# Fitting a nanobody to a charged and aromatic surface

A surface that mixes charges with aromatic rings poses a chemical problem. Its rings offer places to bury nonpolar side chains, but any charged group covered along the way loses its water and needs another partner. The target here, a DUF4251 domain-containing protein from an unclassified Mucilaginibacter, presents such a surface to a nanobody. Every structure and every binding outcome below is a computer prediction, not a measurement.

Target sequence: MDVKQLFTALTLLLVSNIGWAQKNESDQIYCTALQQYTLSIDTFYSKYSNNKGAKVKEIFLQKPEFVDSIPSIVNGYTIILITSANQRKLYKDHRNRLTHTIMFPLTNKGSELFITITPYRGELKRNNYTLGVSDGTTIYFKFDCEKQTYVVDKVKNWGI

Starting nanobody: QVQLVESGGGLVQAGGSLRLSCAASGFTDDVWRMEWYRQAPGKEREGVASIYYSGHGTRYADSVKGRFTISRDNAKNTVYLQMNSLKPEDTAVYYCNVVAYNSSFFSFAYWGQGTQVTVSA

In silico complex, binder last:
Amino acid sequence: MDVKQLFTALTLLLVSNIGWAQKNESDQIYCTALQQYTLSIDTFYSKYSNNKGAKVKEIFLQKPEFVDSIPSIVNGYTIILITSANQRKLYKDHRNRLTHTIMFPLTNKGSELFITITPYRGELKRNNYTLGVSDGTTIYFKFDCEKQTYVVDKVKNWGI
Amino acid sequence: QVQLVESGGGLVQAGGSLRLSCAASGFTDDVWRMEWYRQAPGKEREGVASIYYSGHGTRYADSVKGRFTISRDNAKNTVYLQMNSLKPEDTAVYYCNVVAYNSSFFSFAYWGQGTQVTVSA
């Protein structure tokens, strides 16, 4: 057995598994929701196909206190966490405007299980932050008996 | 229509200096990030320097720290790259990149056509 090849394979496995937050099962469903949200962002960009600029693969996500860890990259999108410590600097760096994304906690309502992710139109005027609603994505989950875990059931993009 | 016009490239001897400019026009508002990238022959395009609207968020590639300075004039929507102590390995096409929000708060990146910088030994 080639020890160098075994070490390389183990290193690659550890990096890929750690990168997808195999930390706990509750964090995994939020990572899945973010994955679906990145696909929905591509749909939002396609509505502006006459724009000659390229899409920017960055998401400013308000740090969800109910998740232990968020991957730094999801489907090629860089996740930039908004925290109380950096929020003012992020807004000032972006001309007092930010696409301020909030991921809401997993919700069970009327036998539906879902996560909603909303890209708010954030503005800073002096010391006041305002978040305007425009669009959102709701990711619905169902239990898969074969996989013994929750899987995406449907995705609903709403707003405009 | 969005336009990015780079200027200031050229041929210079090692140890010399150049100042690149990129004038951005046709934006309705909300240009919030301006950056310089470069691409040497046979290599991938790499980030060189970036600056945010506030002017506080400057970033540099390790290979250019202390030699290059990025700055911007928000009134002219123009970004500059002062390149000092130039080395032959700085030879590349330099590209301006501008990031702006549209009216729907979607960020779009726009690229210039590039300006050649050649540093002779």

Residues are numbered sequentially along each chain, without an antibody numbering scheme. Mutations are always in the binder, and each candidate is built from, and compared with, the best design so far.

At the outset, the binder's CDR1 and CDR2 meet the target around D93, H94, R95 and R97. CDR3 reaches from the target's R121 across its aromatic F44, Y45 and Y48 to the stretch from N51 to V56.

## CDR2 and CDR3 on either side of the site

The first candidate pairs Y52F with S107E. Binder Y52 rests against target D93, while S107 makes backbone hydrogen bonds to target Y45 and V56. The pair is predicted to be very harmful, and no reliable bound arrangement emerges. A long, charged glutamate may fit poorly where the backbones meet, although the lost tyrosine hydroxyl could also matter.

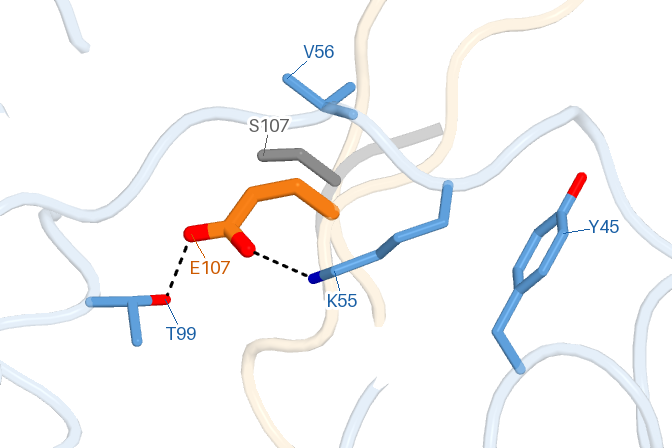
S107E near target Y45, K55, V56 and T99, with the old side chain gray, the new one orange and target residues blue, as in all close-ups. The close-ups each come from a single predicted structure, whose polar contacts are dashed; some don't hold up in repeat predictions, and the text doesn't count them.

Next come Y52A, at the same D93 contact, and F105W. Binder F105 lies against target R97, R121 and E123, with its backbone bonded to T99. This candidate is computed to be favorable and becomes the best design so far. Alanine still touches D93, and tryptophan keeps the old contacts while adding target L98 and G122. Its broader ring plausibly suits the long arginine side chains, though the two mutations cannot be credited separately.

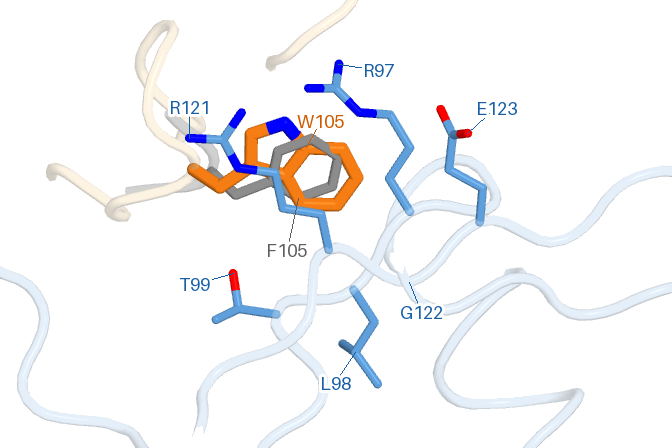
F105W among target R97, L98, T99, R121, G122 and E123.

With both carried forward, S54G is combined with A109I. Binder S54 hydrogen-bonds to target D93, and A109 pairs its backbone with target A54. The candidate comes out behind in the prediction. Isoleucine keeps the pairing and reaches target V56, but glycine only grazes K92 and D93, and binder Y53 loses its backbone bond to D93. Loosening CDR2 may cost more than the added nonpolar contact repays.

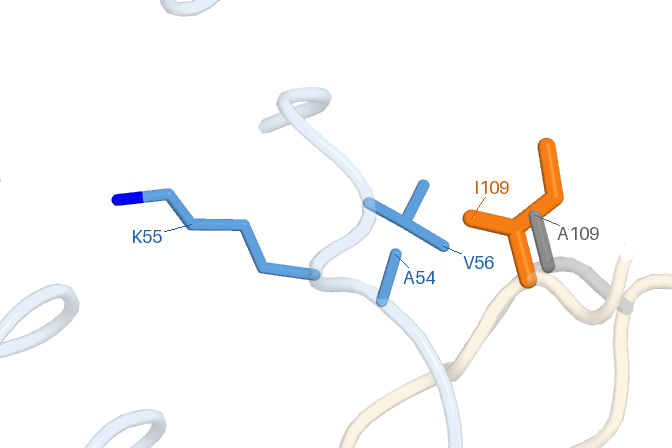
A109I beside target A54, K55 and V56.

Y53D and S104Y alter two hydrogen-bonding positions. Binder Y53 leans on target R95 and bonds to D93 through its backbone, and S104 bonds to target Y48. Together they are computed to be strongly unfavorable, leaving the binder's placement uncertain. Aspartate might be repelled by D93, or tyrosine might be too bulky for the serine's place.

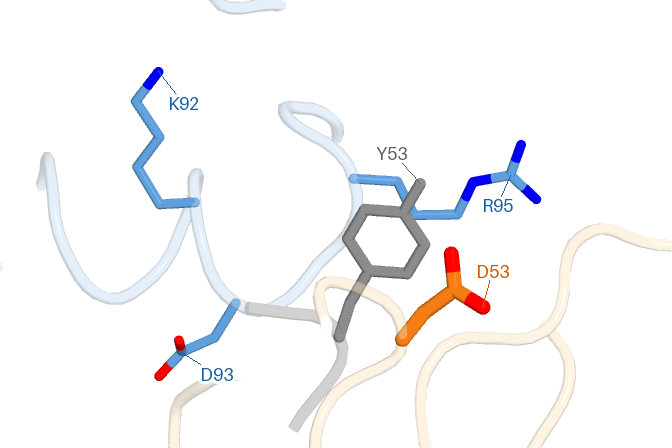
Y53D near target K92, D93 and R95.

## Around the target's arginines

Another candidate joins D29E to W105E. Binder D29 makes a backbone hydrogen bond to target R95, and W105 covers the patch between R97 and R121. The prediction puts it far behind, with no dependable complex. Glutamate might seem a natural partner for arginines, but it gives up the ring's broad surface and could approach target E123. That seems a likelier cause than the conservative D29E.

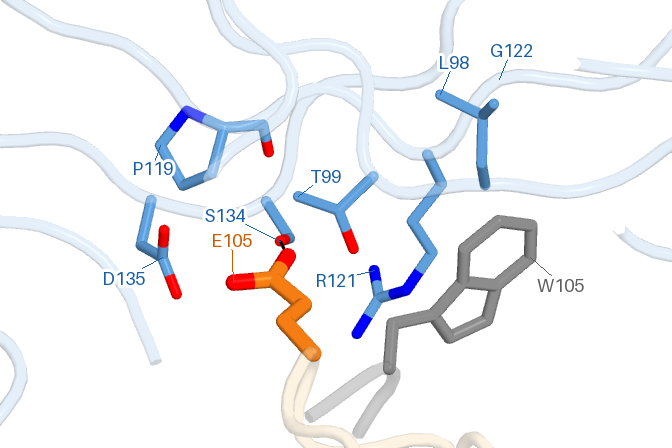
W105E with target L98, T99, P119, R121, G122, S134 and D135.

S50R, Y101T and S104D then arrive together. Binder S50 has no lasting target contact, Y101 touches target R97 and bonds to the backbone of T99, and S104 bonds to Y48. The set is predicted to be harmless but no improvement, so it is not kept. D104 retains the Y48 bond and adds a salt bridge to target R121, T101 bonds to R97 through its backbone, and R50 just brushes target E58. The lost tyrosine contacts and the loss of binder Y53's backbone bond to D93 may offset the gains.

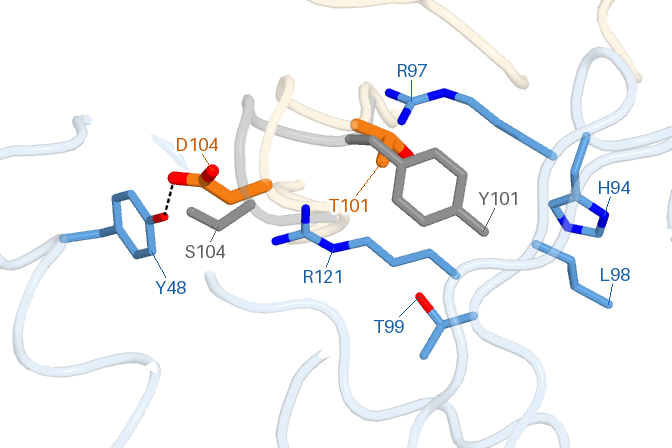
Y101T and S104D with target Y48, H94, R97, L98, T99 and R121.

The following candidate carries S103G, S104R and F106Y. Binder S103 skims target R121, S104 bonds to Y48, and F106 nestles against F44, Y45 and Y48. The combination is computed to be unfavorable. R104 forms a salt bridge with target D135 but sits near the like charge of R121. Y106 also bonds to D135 while leaving Y48, and G103 has no stable contact. Binder Y101 loses its bond to target T99, and W105 its contact with L98. Repulsion and disturbed packing may outweigh the new polar links.

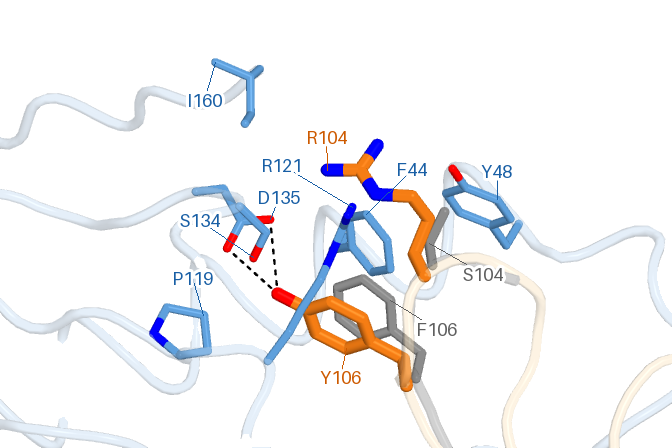
F106Y and S104R with target F44, Y48, P119, R121, S134, D135 and I160.

## The aromatic patch and its neighboring loop

G47V, F106R and Y110R span the framework and CDR3. Binder G47 makes no steady contact with the target, F106 sits in the aromatic patch, and Y110 bonds to target N51 while lying against K52 and G53. These mutations are predicted to be severely harmful, and the binder finds no well-defined position. Putting positive charges into a nonpolar patch and beside a lysine could explain this, as could the framework change.

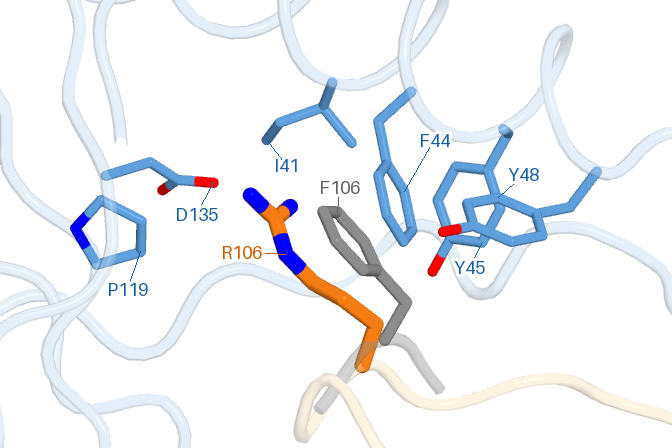
F106R with target I41, F44, Y45, Y48, P119 and D135.

A52V, Y101N and S107R replace binder residues that touch target D93, R97 and T99, and Y45 and V56, respectively. This candidate falls far behind in the prediction, without a trustworthy docked structure. As with glutamate, a long charged residue at 107 may disrupt the backbone pairing, but the other mutations remain suspects.

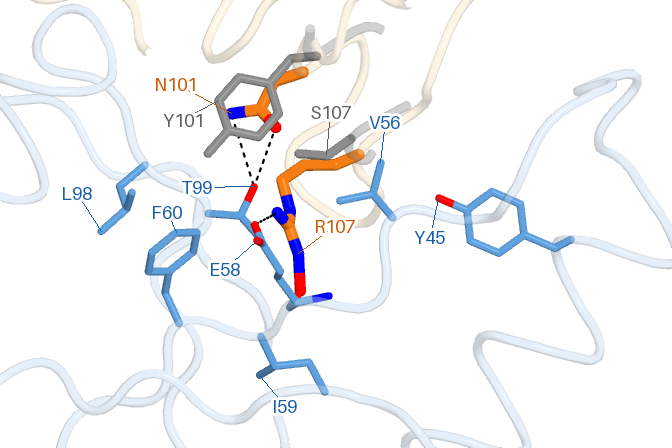
S107R and Y101N with target Y45, V56, E58, I59, F60, L98 and T99.

Next are A52R, V99L and F108M. Binder A52 touches target D93, V99 touches V56, and F108 lies across Y45, Y48, N51 and G53. The result is computed to be highly unfavorable, with no convincing binding mode. Flexible methionine may be a poor substitute for a flat ring among tyrosines, and the nearby D93 is evidently no guarantee that arginine will fit.

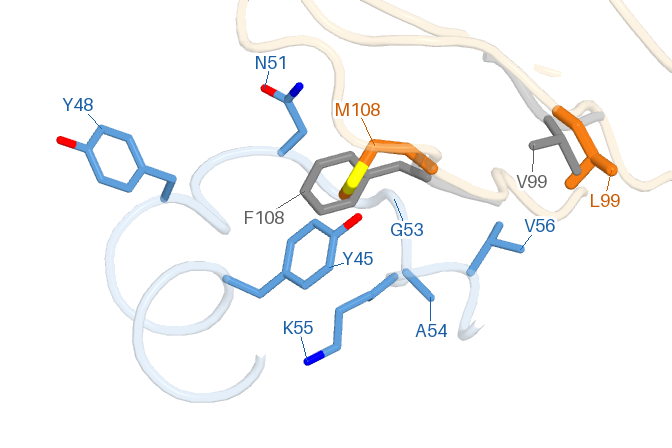
F108M and V99L with target Y45, Y48, N51, G53, A54, K55 and V56.

## The polar rim

D30T, S50Q and S103F act around the edges. Binder D30 forms a salt bridge with target R97, S50 has no regular partner, and S103 lightly touches R121. The trio is predicted to be harmful, and the binder shifts on the target. T30 now rests on target R95, F103 lies against R97 and R121, and Q50 remains unengaged. Binder W32 gains contact with target F60 and bonds to the backbones of H94 and R97. However, the salt bridge is gone, along with the bonds from binder Y53 and S54 to D93 and from S104 to Y48. The new contacts apparently fail to repay these losses.

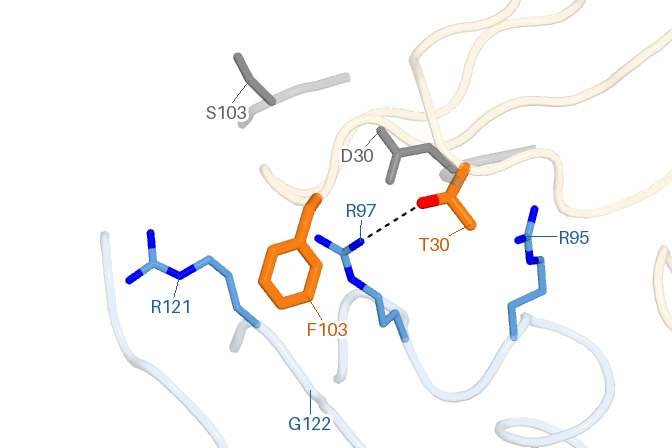
D30T and S103F with target R95, R97, R121 and G122.

G47W, A52D and Y110S change a framework glycine without a steady target contact, the alanine beside target D93, and the tyrosine along target N51 to G53. They come out far behind in the prediction, and no credible complex forms. Aspartate could repel D93, serine cannot cover the loop as a ring does, and tryptophan may crowd the framework.

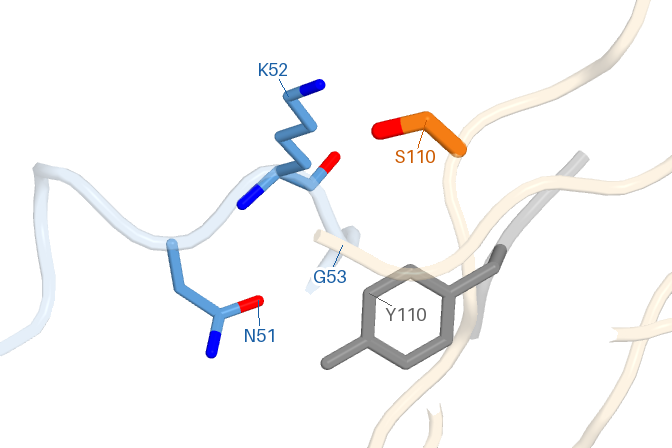
Y110S, laid onto the earlier design's pose, beside target N51, K52 and G53.

## Along CDR3

F108M returns with Y110D, replacing the binder rings that lie along target Y45, Y48 and N51 to G53. The pair is predicted to be very harmful, again leaving the placement unresolved. Aspartate could in principle pair with target K52, so the result suggests that aromatic coverage matters more here than matching charge.

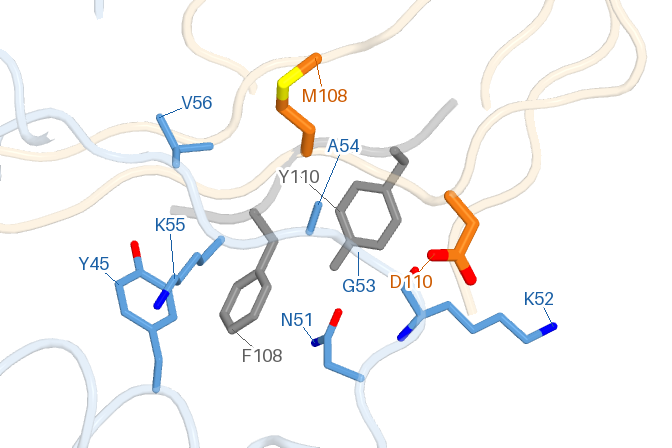
F108M and Y110D, laid onto the earlier design's pose, with target Y45 and N51 through V56.

Y101T and S104D are now combined with A109I. The old binder residues contact target R97 and T99, Y48, and the backbone of A54, respectively. This candidate comes out ahead in the prediction and becomes the best design so far, with all three mutations carried forward. T101 makes a backbone bond to R97, D104 links Y48 and R121, and I109 adds packing against A54 to its backbone pairing. Binder N102 gains a backbone bond to R97, W105 trades packing on target G122 for a hydrogen bond, and Y53 loses its bond to D93.

The earlier set with S50R in place of A109I made no difference, so isoleucine may help, R50 may have hindered, or both. Since A109I came out behind alongside S54G, any benefit seems to depend on its company.

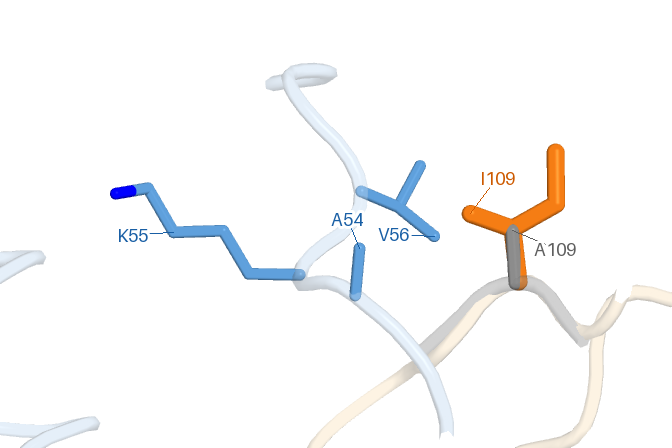
A109I next to target A54, K55 and V56.

On this background come N102D and F106L. Binder N102 bonds to target Y48 and R97, and F106 contacts F44, Y45, K47 and Y48. The pair is computed to be unfavorable. D102 keeps the R97 bond but exchanges Y48 for a salt bridge with target K52, and leucine no longer reaches K47. Binder D29 and F108 also engage K52, and Y53 regains its D93 bond. Yet F108 and Y110 lose target N51, and I109 loses its packing on A54. A looser fit along this loop may outweigh the new salt bridges.

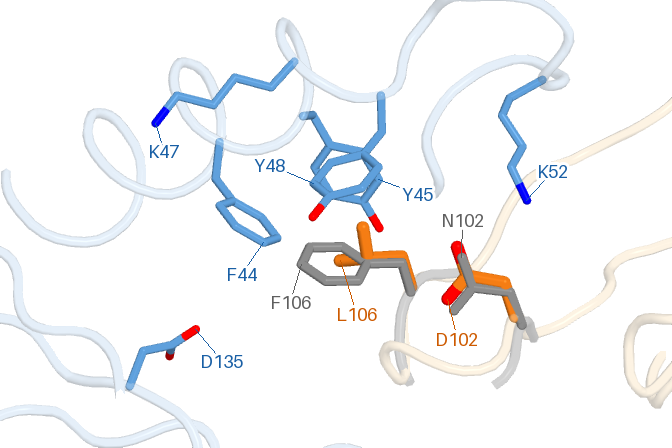
F106L and N102D with target F44, Y45, K47, Y48, K52 and D135.

D104K, F106T and S107K alter the binder's link to target Y48 and R121, its ring in the aromatic patch, and its backbone anchor at Y45 and V56. The set is computed to be strongly unfavorable. K104 pairs with target D135 and bonds to T99, while T106 leaves the patch for K55. K107 keeps the V56 pairing and reaches E58 and H94, but loses Y45. Binder R33 loses its own salt bridge to E58, and D30 and A52 lose their packing on R95 and D93. The new charge pairs probably cannot compensate for the vacated aromatic patch and these other losses.

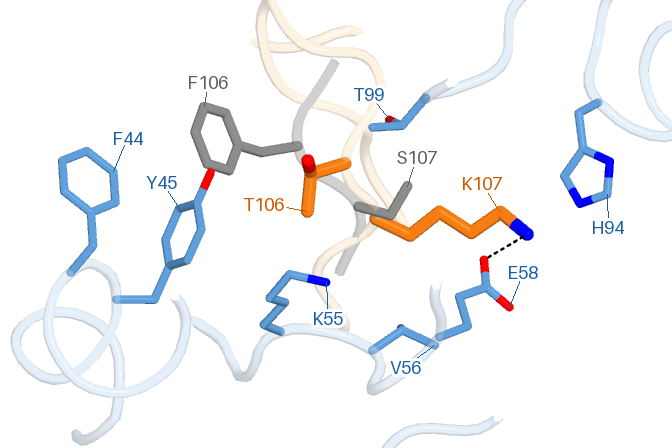
S107K and F106T with target F44, Y45, K55, V56, E58, H94 and T99.

## The assembled interface

The best design overall carries Y52A, Y101T, S104D, F105W and A109I. It comes out far ahead of the starting nanobody in the prediction, with a confidently modelled interface.

Final nanobody: QVQLVESGGGLVQAGGSLRLSCAASGFTDDVWRMEWYRQAPGKEREGVASIAYSGHGTRYADSVKGRFTISRDNAKNTVYLQMNSLKPEDTAVYYCNVVATNSDWFSFIYWGQGTQVTVSA

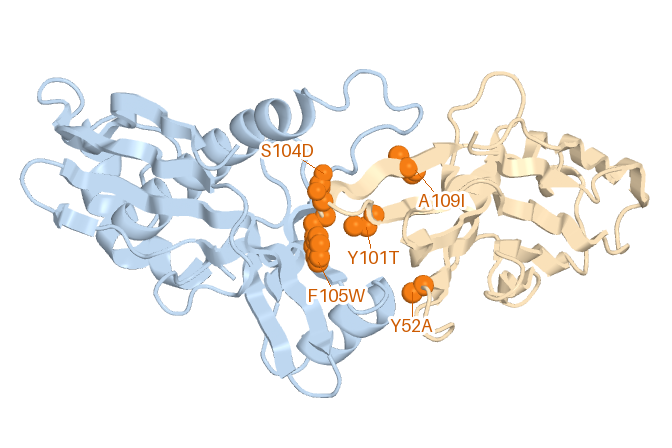
The final complex, with the target pale blue, the binder pale orange and side chains that differ from the start as orange spheres.

## What this target wants

Because mutations were always tested in groups, each preference is an inference. The predictions favor an interface carried by CDR3 rings: tryptophan at binder position 105 against target R97, L98 and R121, phenylalanines at 106 and 108 against the aromatic patch, and tyrosine at 110 along N51 to G53. Between them, they favor a small serine at 107 and accommodate isoleucine at 109, both pairing with the target's backbone.

Among polar contacts, the predictions favor aspartate at binder 104 between target Y48 and R121, with threonine at 101 and asparagine at 102 bonding to R97. They also favor keeping binder D30 paired with target R97, R33 with E58, Y53 against R95 and S54 with D93, alongside a small alanine at 52.

The changes to avoid, by these predictions, are removing the rings at 105, 106, 108 or 110, placing a long charged side chain at 107, and putting positive charge at 104. A new salt bridge is not predicted to be enough when the surrounding packing and hydrogen bonds are lost.